The target is a globin from Bradyrhizobium archetypum: MTASSNPIERSFELAAERCTDLTPLVYRRLFDMHPEARTMFRTEGSELVRGSMLALAIDALLDLAGERSGHFRLIGSEVYSHDAYGTPRKLFVAFFGIIAQTLRDVIEPDWSDDIDAAWRKLLGDIESLIAAQ

The starting design is a 93-residue minibinder: SKEREKALEIINEILELLEDSIEELEELKEEYKDNEKVVDFIEAQIRFAKYMMKNARKLLTQNISVKKARAIYELIRDIIEFHFGLIEKLINQ

Predicted complex (target, then binder):
Amino acid sequence: MTASSNPIERSFELAAERCTDLTPLVYRRLFDMHPEARTMFRTEGSELVRGSMLALAIDALLDLAGERSGHFRLIGSEVYSHDAYGTPRKLFVAFFGIIAQTLRDVIEPDWSDDIDAAWRKLLGDIESLIAAQ
Amino acid sequence: SKEREKALEIINEILELLEDSIEELEELKEEYKDNEKVVDFIEAQIRFAKYMMKNARKLLTQNISVKKARAIYELIRDIIEFHFGLIEKLINQ
């Protein structure tokens, strides 16, 4: 068991205790808040790809919030991919906010002030990183 | 069942497709190891492909239709082809 998990790591650990698969929750919220995003995914069979993209995004989030060992460079690579897909950068940035909102709903009574502050800082850092690409 | 057997065959073809793409990506990474942008992008694609393999293995224990399995195969093939195109573009920058 990690003795020193940061608030971002703790929010994902709490979510894992309460929810077996975040993917449908994240993408349902994304499509509800941003219906235009539906056209950027193939409708049939895309669940596997969505889950894989979410896992990649979580890897980048955890690294950026932690040691910054290099995995966060995934964000730059994903900006390049998503620009090529025609994804507006605002929508790409919004995706990370959707992850945070989804986690909050899943762990709600345990979404502490320190988790909230850490997520707000992380989302700001991501927006700056994407803008610099 | 016959439907299930065919779906499993396609899922195994998905896994082979992803494994082959990772092998090719590793070769390109070594070939272009001095180009930081190319290496970073390839490493992201390898990580993405490994997540797709993990999720595809989960399908082996599910009752998905042949139609859905084929749709997943075609989507992954198209993504792989698109990403290799992006690698080529990045190399030629």

The binder's second and third helices lie across a mostly helical site. There the target offers nonpolar and aromatic side chains, including Leu48, Val49, Leu56 and Tyr80, among polar and charged ones such as Ser52, Asp59 and Arg73. Every structure and binding outcome here comes from computation, not experiment. Each mutant is built on, and compared with, the best design so far, called the baseline.

The first mutant is p.Asp40His/p.Leu86Asn. Binder Asp40 touches target Arg73 and Ser77, and binder Leu86 touches target Tyr80 and Ala84. The prediction is a far worse binder. The new residues keep only the Arg73 and Tyr80 contacts, and binder His83 loses its hydrogen bond to target Tyr85. Thinner packing and lost hydrogen bonds may explain the drop, though neither mutation is isolated.

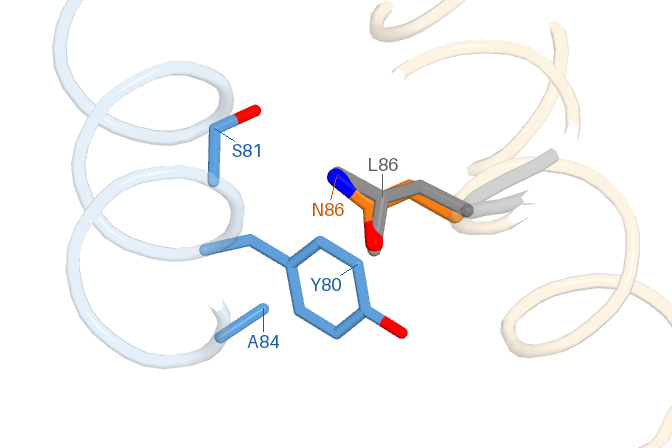
The p.Leu86Asn site, with the old side chain gray, the new one orange, and target Tyr80, Ser81 and Ala84 blue. The close-ups each come from a single predicted structure, whose polar contacts are dashed; the discussion ignores those that don't recur across predictions.

In p.Arg47Ser/p.Leu90Val, the original arginine forms a salt bridge with target Asp59, hydrogen-bonds to His71 and lies against Leu56; the leucine touches target Tyr80. In predicted binding, the pair is far inferior to the baseline. Valine still reaches Tyr80, but serine only grazes Leu56, so shortening the arginine is the likelier cause.

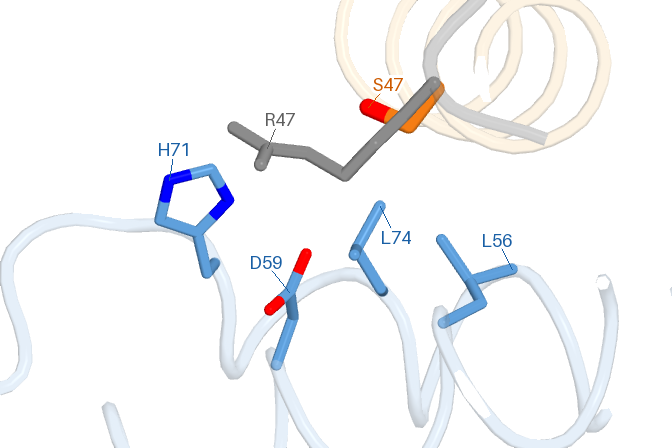
The p.Arg47Ser site with target Leu56, Asp59, His71 and Leu74.

The mutation p.Asn55Thr replaces an asparagine that rests on target Leu48 and hydrogen-bonds to Ser52. Set against the baseline, this mutant is computed to bind much more weakly. Threonine keeps the packing but loses the bond, probably because its hydroxyl cannot reach as far as the amide.

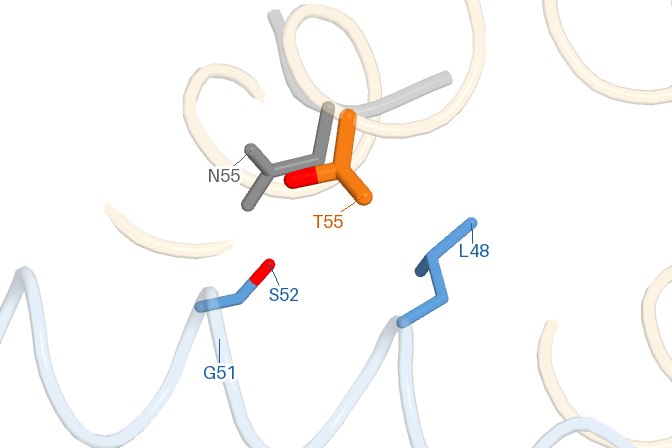
The p.Asn55Thr site with target Leu48, Gly51 and Ser52.

The mutant p.Ala71Lys/p.Leu86Tyr enlarges an alanine touching target Glu44 and the leucine on target Tyr80 and Ala84. It is predicted to be a worse binder. Lysine scarcely meets Glu44, while tyrosine retains both neighbors and binder Phe41 loses touch with target Tyr80. Crowding by the new ring is plausible, but either mutation could be responsible.

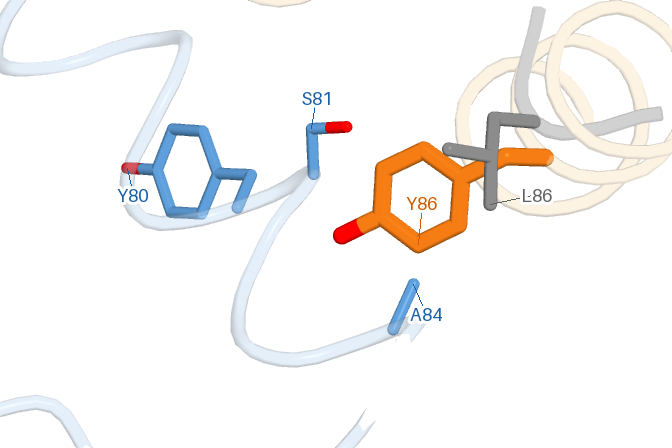
The p.Leu86Tyr site with target Tyr80, Ser81 and Ala84.

With p.Asp40Asn, the charge is removed from a residue that lies against target Arg73 and shares a backbone hydrogen bond with Ser77. Modelled binding is on par with the baseline, which is retained. Asparagine preserves both interactions, suggesting that they do not require a negative charge.

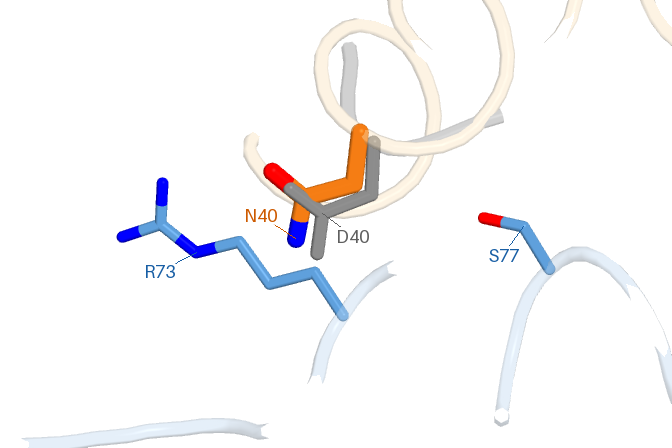
The p.Asp40Asn site with target Arg73 and Ser77.

The mutation p.Phe41Gly removes a ring that covers target Ser77 and Tyr80. Relative to the baseline, much weaker binding is expected. Glycine only brushes Ser77, and the backbone hydrogen bond between binder Leu86 and target Tyr80 disappears. Lost packing probably combines with glycine's tendency to loosen helices.

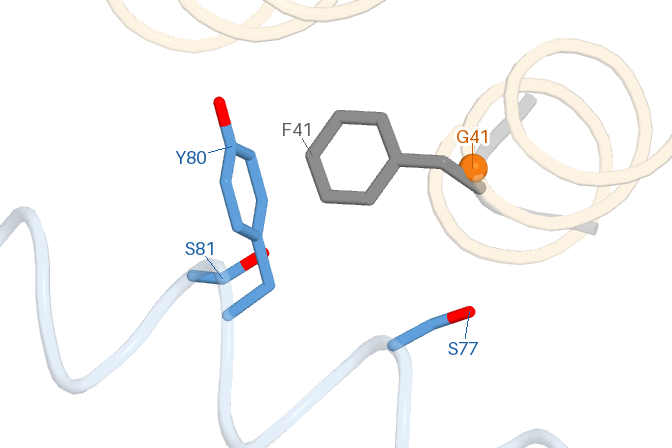
The p.Phe41Gly site with target Ser77, Tyr80 and Ser81.

In p.Ala44Leu/p.Tyr51His, the original alanine lightly touches target Leu56, Leu74, Ser77 and Glu78. The tyrosine contacts target Ser52, Ala55 and Leu56 and hydrogen-bonds to Asp59. The prediction is a better binder, and both mutations enter the baseline. Leucine fits against all of alanine's neighbors, histidine preserves the Asp59 bond, and binder Asp40 gains a salt bridge to target Arg73. Filling a partly nonpolar gap with leucine is a reasonable explanation, although the two contributions cannot be separated.

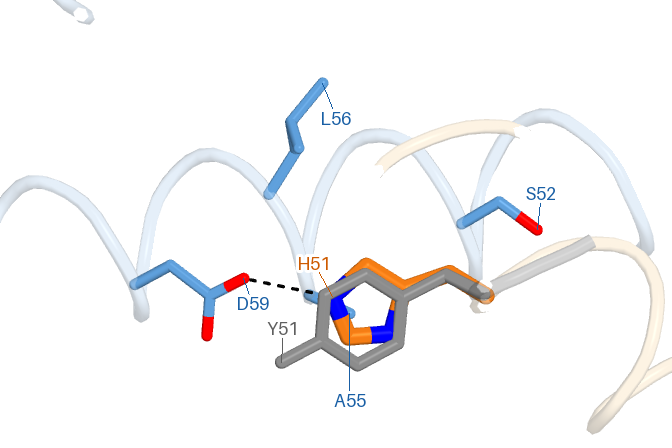
The p.Tyr51His site with target Ser52, Ala55, Leu56 and Asp59.

The mutation p.Arg47Tyr replaces an arginine that now pairs with target Asp59, hydrogen-bonds to His71 and touches Leu74. For binding the target, the result is predicted to be inferior to the baseline. Tyrosine lies against His71 and Leu74 but makes neither polar interaction, and its rigid ring may fit too poorly to compensate.

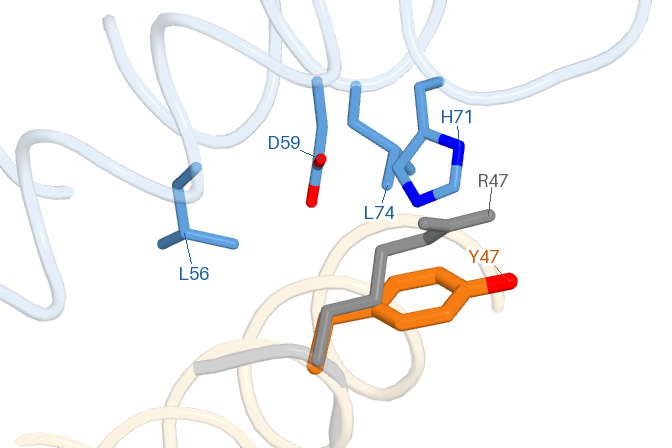
The p.Arg47Tyr site with target Leu56, Asp59, His71 and Leu74.

Next, p.Leu90Val alone shortens the leucine on target Tyr80. Set against the baseline, it is computed to bind equivalently and is not kept. Valine maintains the contact, supporting the inference that p.Arg47Ser drives the loss in the earlier pair.

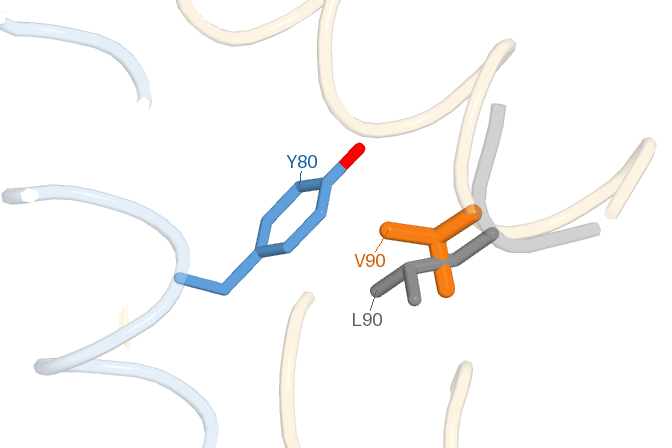
The p.Leu90Val site with target Tyr80.

The mutant p.Leu44Phe/p.His51Ala changes the leucine amid target Leu56, Leu74, Ser77 and Glu78, and the histidine bonded to target Asp59. A worse binder is predicted. Phenylalanine loses Leu74, while alanine gives up the bond and retains only target Ser52. An oversized ring, an undersized alanine or both could account for this.

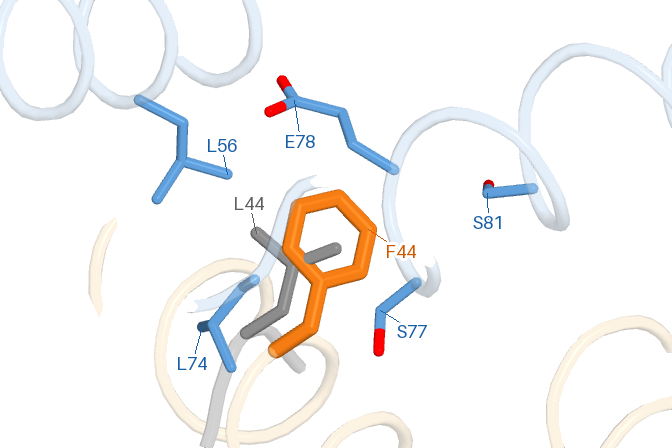
The p.Leu44Phe site with target Leu56, Leu74, Ser77, Glu78 and Ser81.

In p.Glu36Ile/p.Met52Gln, the original glutamate forms a salt bridge with target Arg73; the methionine rests on target Leu48 and shares a backbone hydrogen bond with Ser52. Computed binding is far inferior to the baseline's. Isoleucine finds no lasting contact, and glutamine touches Ser52 but leaves Leu48. Losing nonpolar cover there may be costly, though the missing salt bridge could also contribute.

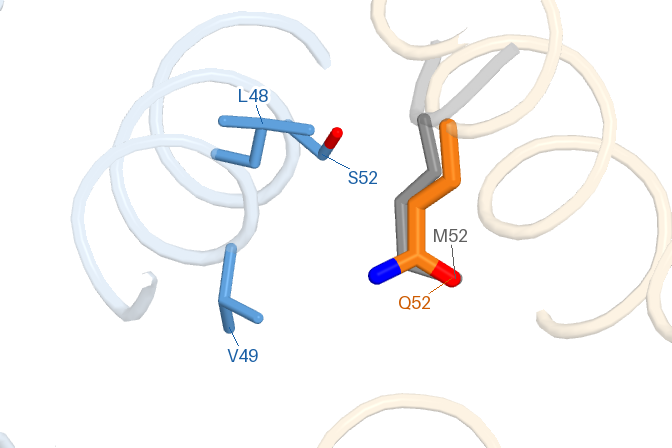
The p.Met52Gln site with target Leu48, Val49 and Ser52.

The mutation p.Ile76Lys replaces an isoleucine in marginal contact with target Leu48. Compared with the baseline, this mutant is expected to bind far more weakly. It cannot be placed reliably on the target, so contacts offer no explanation. One possibility is that a charge in nonpolar surroundings disturbs the binder's own helix packing.

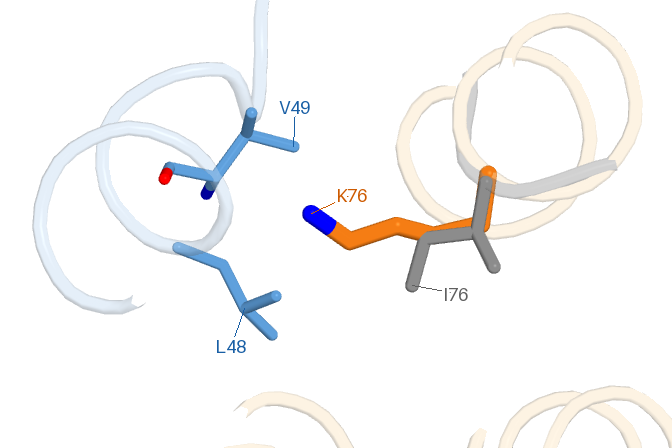
The p.Ile76Lys mutant laid onto the baseline's pose, with target Leu48 and Val49.

With p.Phe41Met, a flexible chain replaces the ring on target Ser77 and Tyr80. The prediction is a neutral change, and phenylalanine stays. Methionine reaches both partners. Taken with the glycine mutant, this suggests that the position needs nonpolar bulk more than aromaticity.

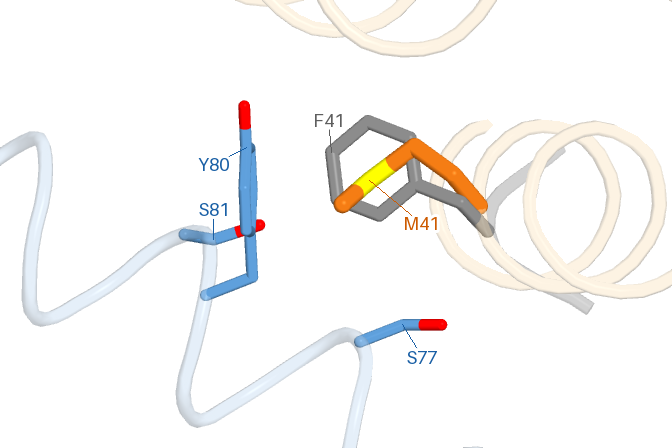
The p.Phe41Met site with target Ser77, Tyr80 and Ser81.

The mutation p.Phe48Leu exchanges the ring lying across target Ser52, Met53 and Leu56. In modelled binding it is level with the baseline and is not adopted. Leucine covers the same residues, so an aliphatic side chain apparently suffices here too.

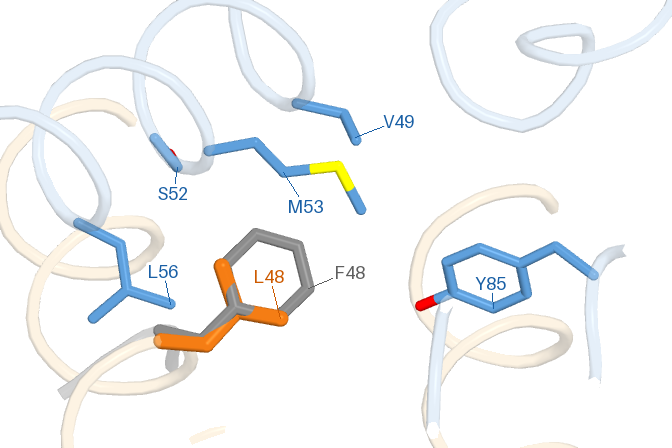
The p.Phe48Leu site with target Val49, Ser52, Met53, Leu56 and Tyr85.

In p.Ile72Thr, the original isoleucine touches Gly45 in a target loop. Set against the baseline, the mutant is predicted to bind more strongly and becomes the new baseline. Threonine hydrogen-bonds to the Gly45 backbone and contacts target Leu48. It probably suits this spot because it keeps a branched shape while giving the loop backbone a polar partner.

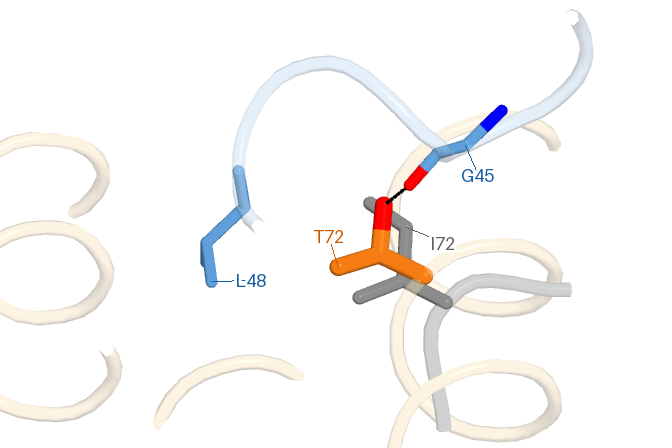
The p.Ile72Thr site with target Gly45 and Leu48.

The mutant p.Glu36Tyr/p.Arg47Ile changes a glutamate that now has no stable target contact, and an arginine that bonds to target His71 and touches Leu74 but no longer pairs with Asp59. A neutral change is predicted, and neither mutation is kept. Tyrosine also lacks a steady partner, while isoleucine meets target Leu56 and His71. Nonpolar packing may substitute for arginine here, at least once its salt bridge is absent.

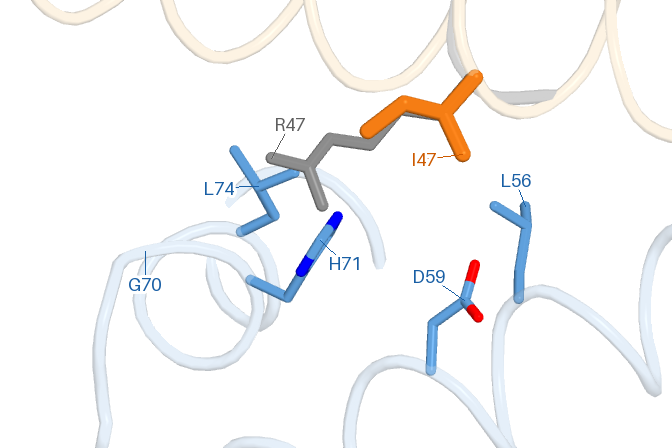
The p.Arg47Ile site with target Leu56, Asp59, Gly70, His71 and Leu74.

In p.His51Lys/p.Leu86Ile, the original histidine touches target Ser52, Ala55 and Leu56 and bonds to Asp59; the leucine touches target Tyr80 and Ala84. Expected binding is inferior to the baseline's. Lysine forms a salt bridge with Asp59 but loses Leu56. Isoleucine keeps both neighbors, yet binder Phe41 parts from target Ser77. The added charge pairing apparently cannot offset lost packing, whichever mutation is responsible.

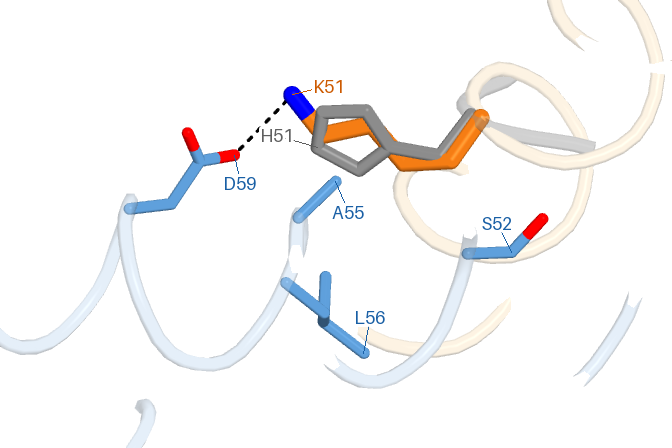
The p.His51Lys site with target Ser52, Ala55, Leu56 and Asp59.

The mutation p.Ala71Val enlarges the alanine beside target Glu44. Relative to the baseline, equivalent binding is computed, and alanine stays. Valine has no persistent target contact, which suggests that this loop contact contributes little.

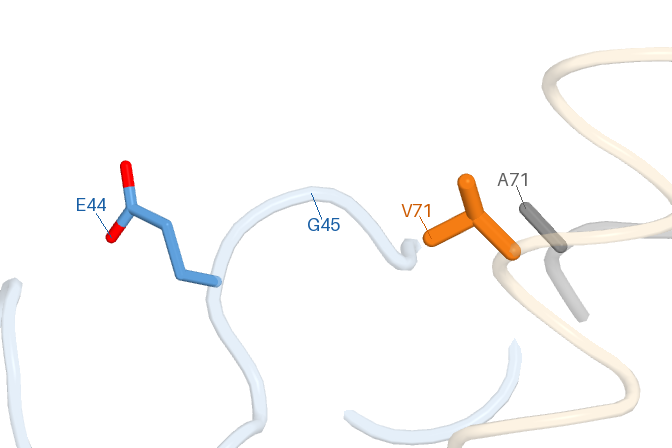
The p.Ala71Val site with target Glu44 and Gly45.

The best design overall carries p.Ala44Leu/p.Tyr51His/p.Ile72Thr and is predicted, with a confidently modelled interface, to bind far better than the start: SKEREKALEIINEILELLEDSIEELEELKEEYKDNEKVVDFIELQIRFAKHMMKNARKLLTQNISVKKARATYELIRDIIEFHFGLIEKLINQ

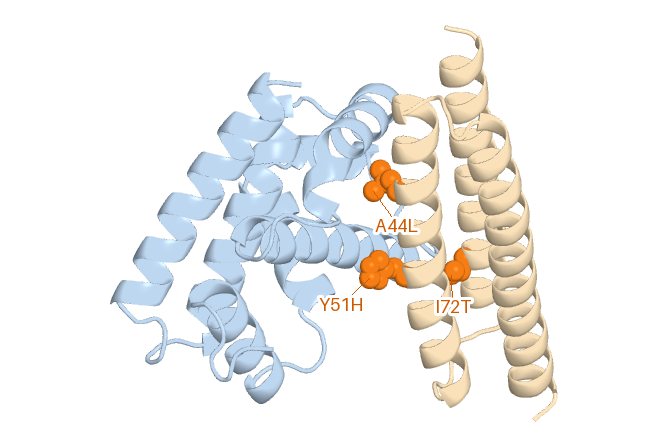
The final complex, with the target pale blue, the binder pale orange and the mutated side chains as orange spheres.

Against this globin, the predictions favor well-fitted nonpolar packing joined to precisely placed hydrogen bonds. Binder position 41 needs bulk against target Ser77 and Tyr80, from phenylalanine or methionine, and position 48 accepts phenylalanine or leucine. Leucine at 44 and histidine at 51 are favored as a pair, meeting target Leu56 and bonding to Asp59. The clearest polar preferences are asparagine at 55 for target Ser52 and threonine at 72 for the target's Gly45 backbone. Methionine at 52 and leucine at 86 are prudent to keep, although that evidence comes only from double mutants. Position 47 appears to suit arginine or, in one pairing, isoleucine, while 40 tolerates asparagine and 71 and 90 tolerate valine.

The predictions disfavor glycine at binder position 41, tyrosine and probably serine at 47, threonine at 55 and lysine at 76. They also caution against trading packing for a salt bridge, and against assuming that a residue with little target contact is free to change.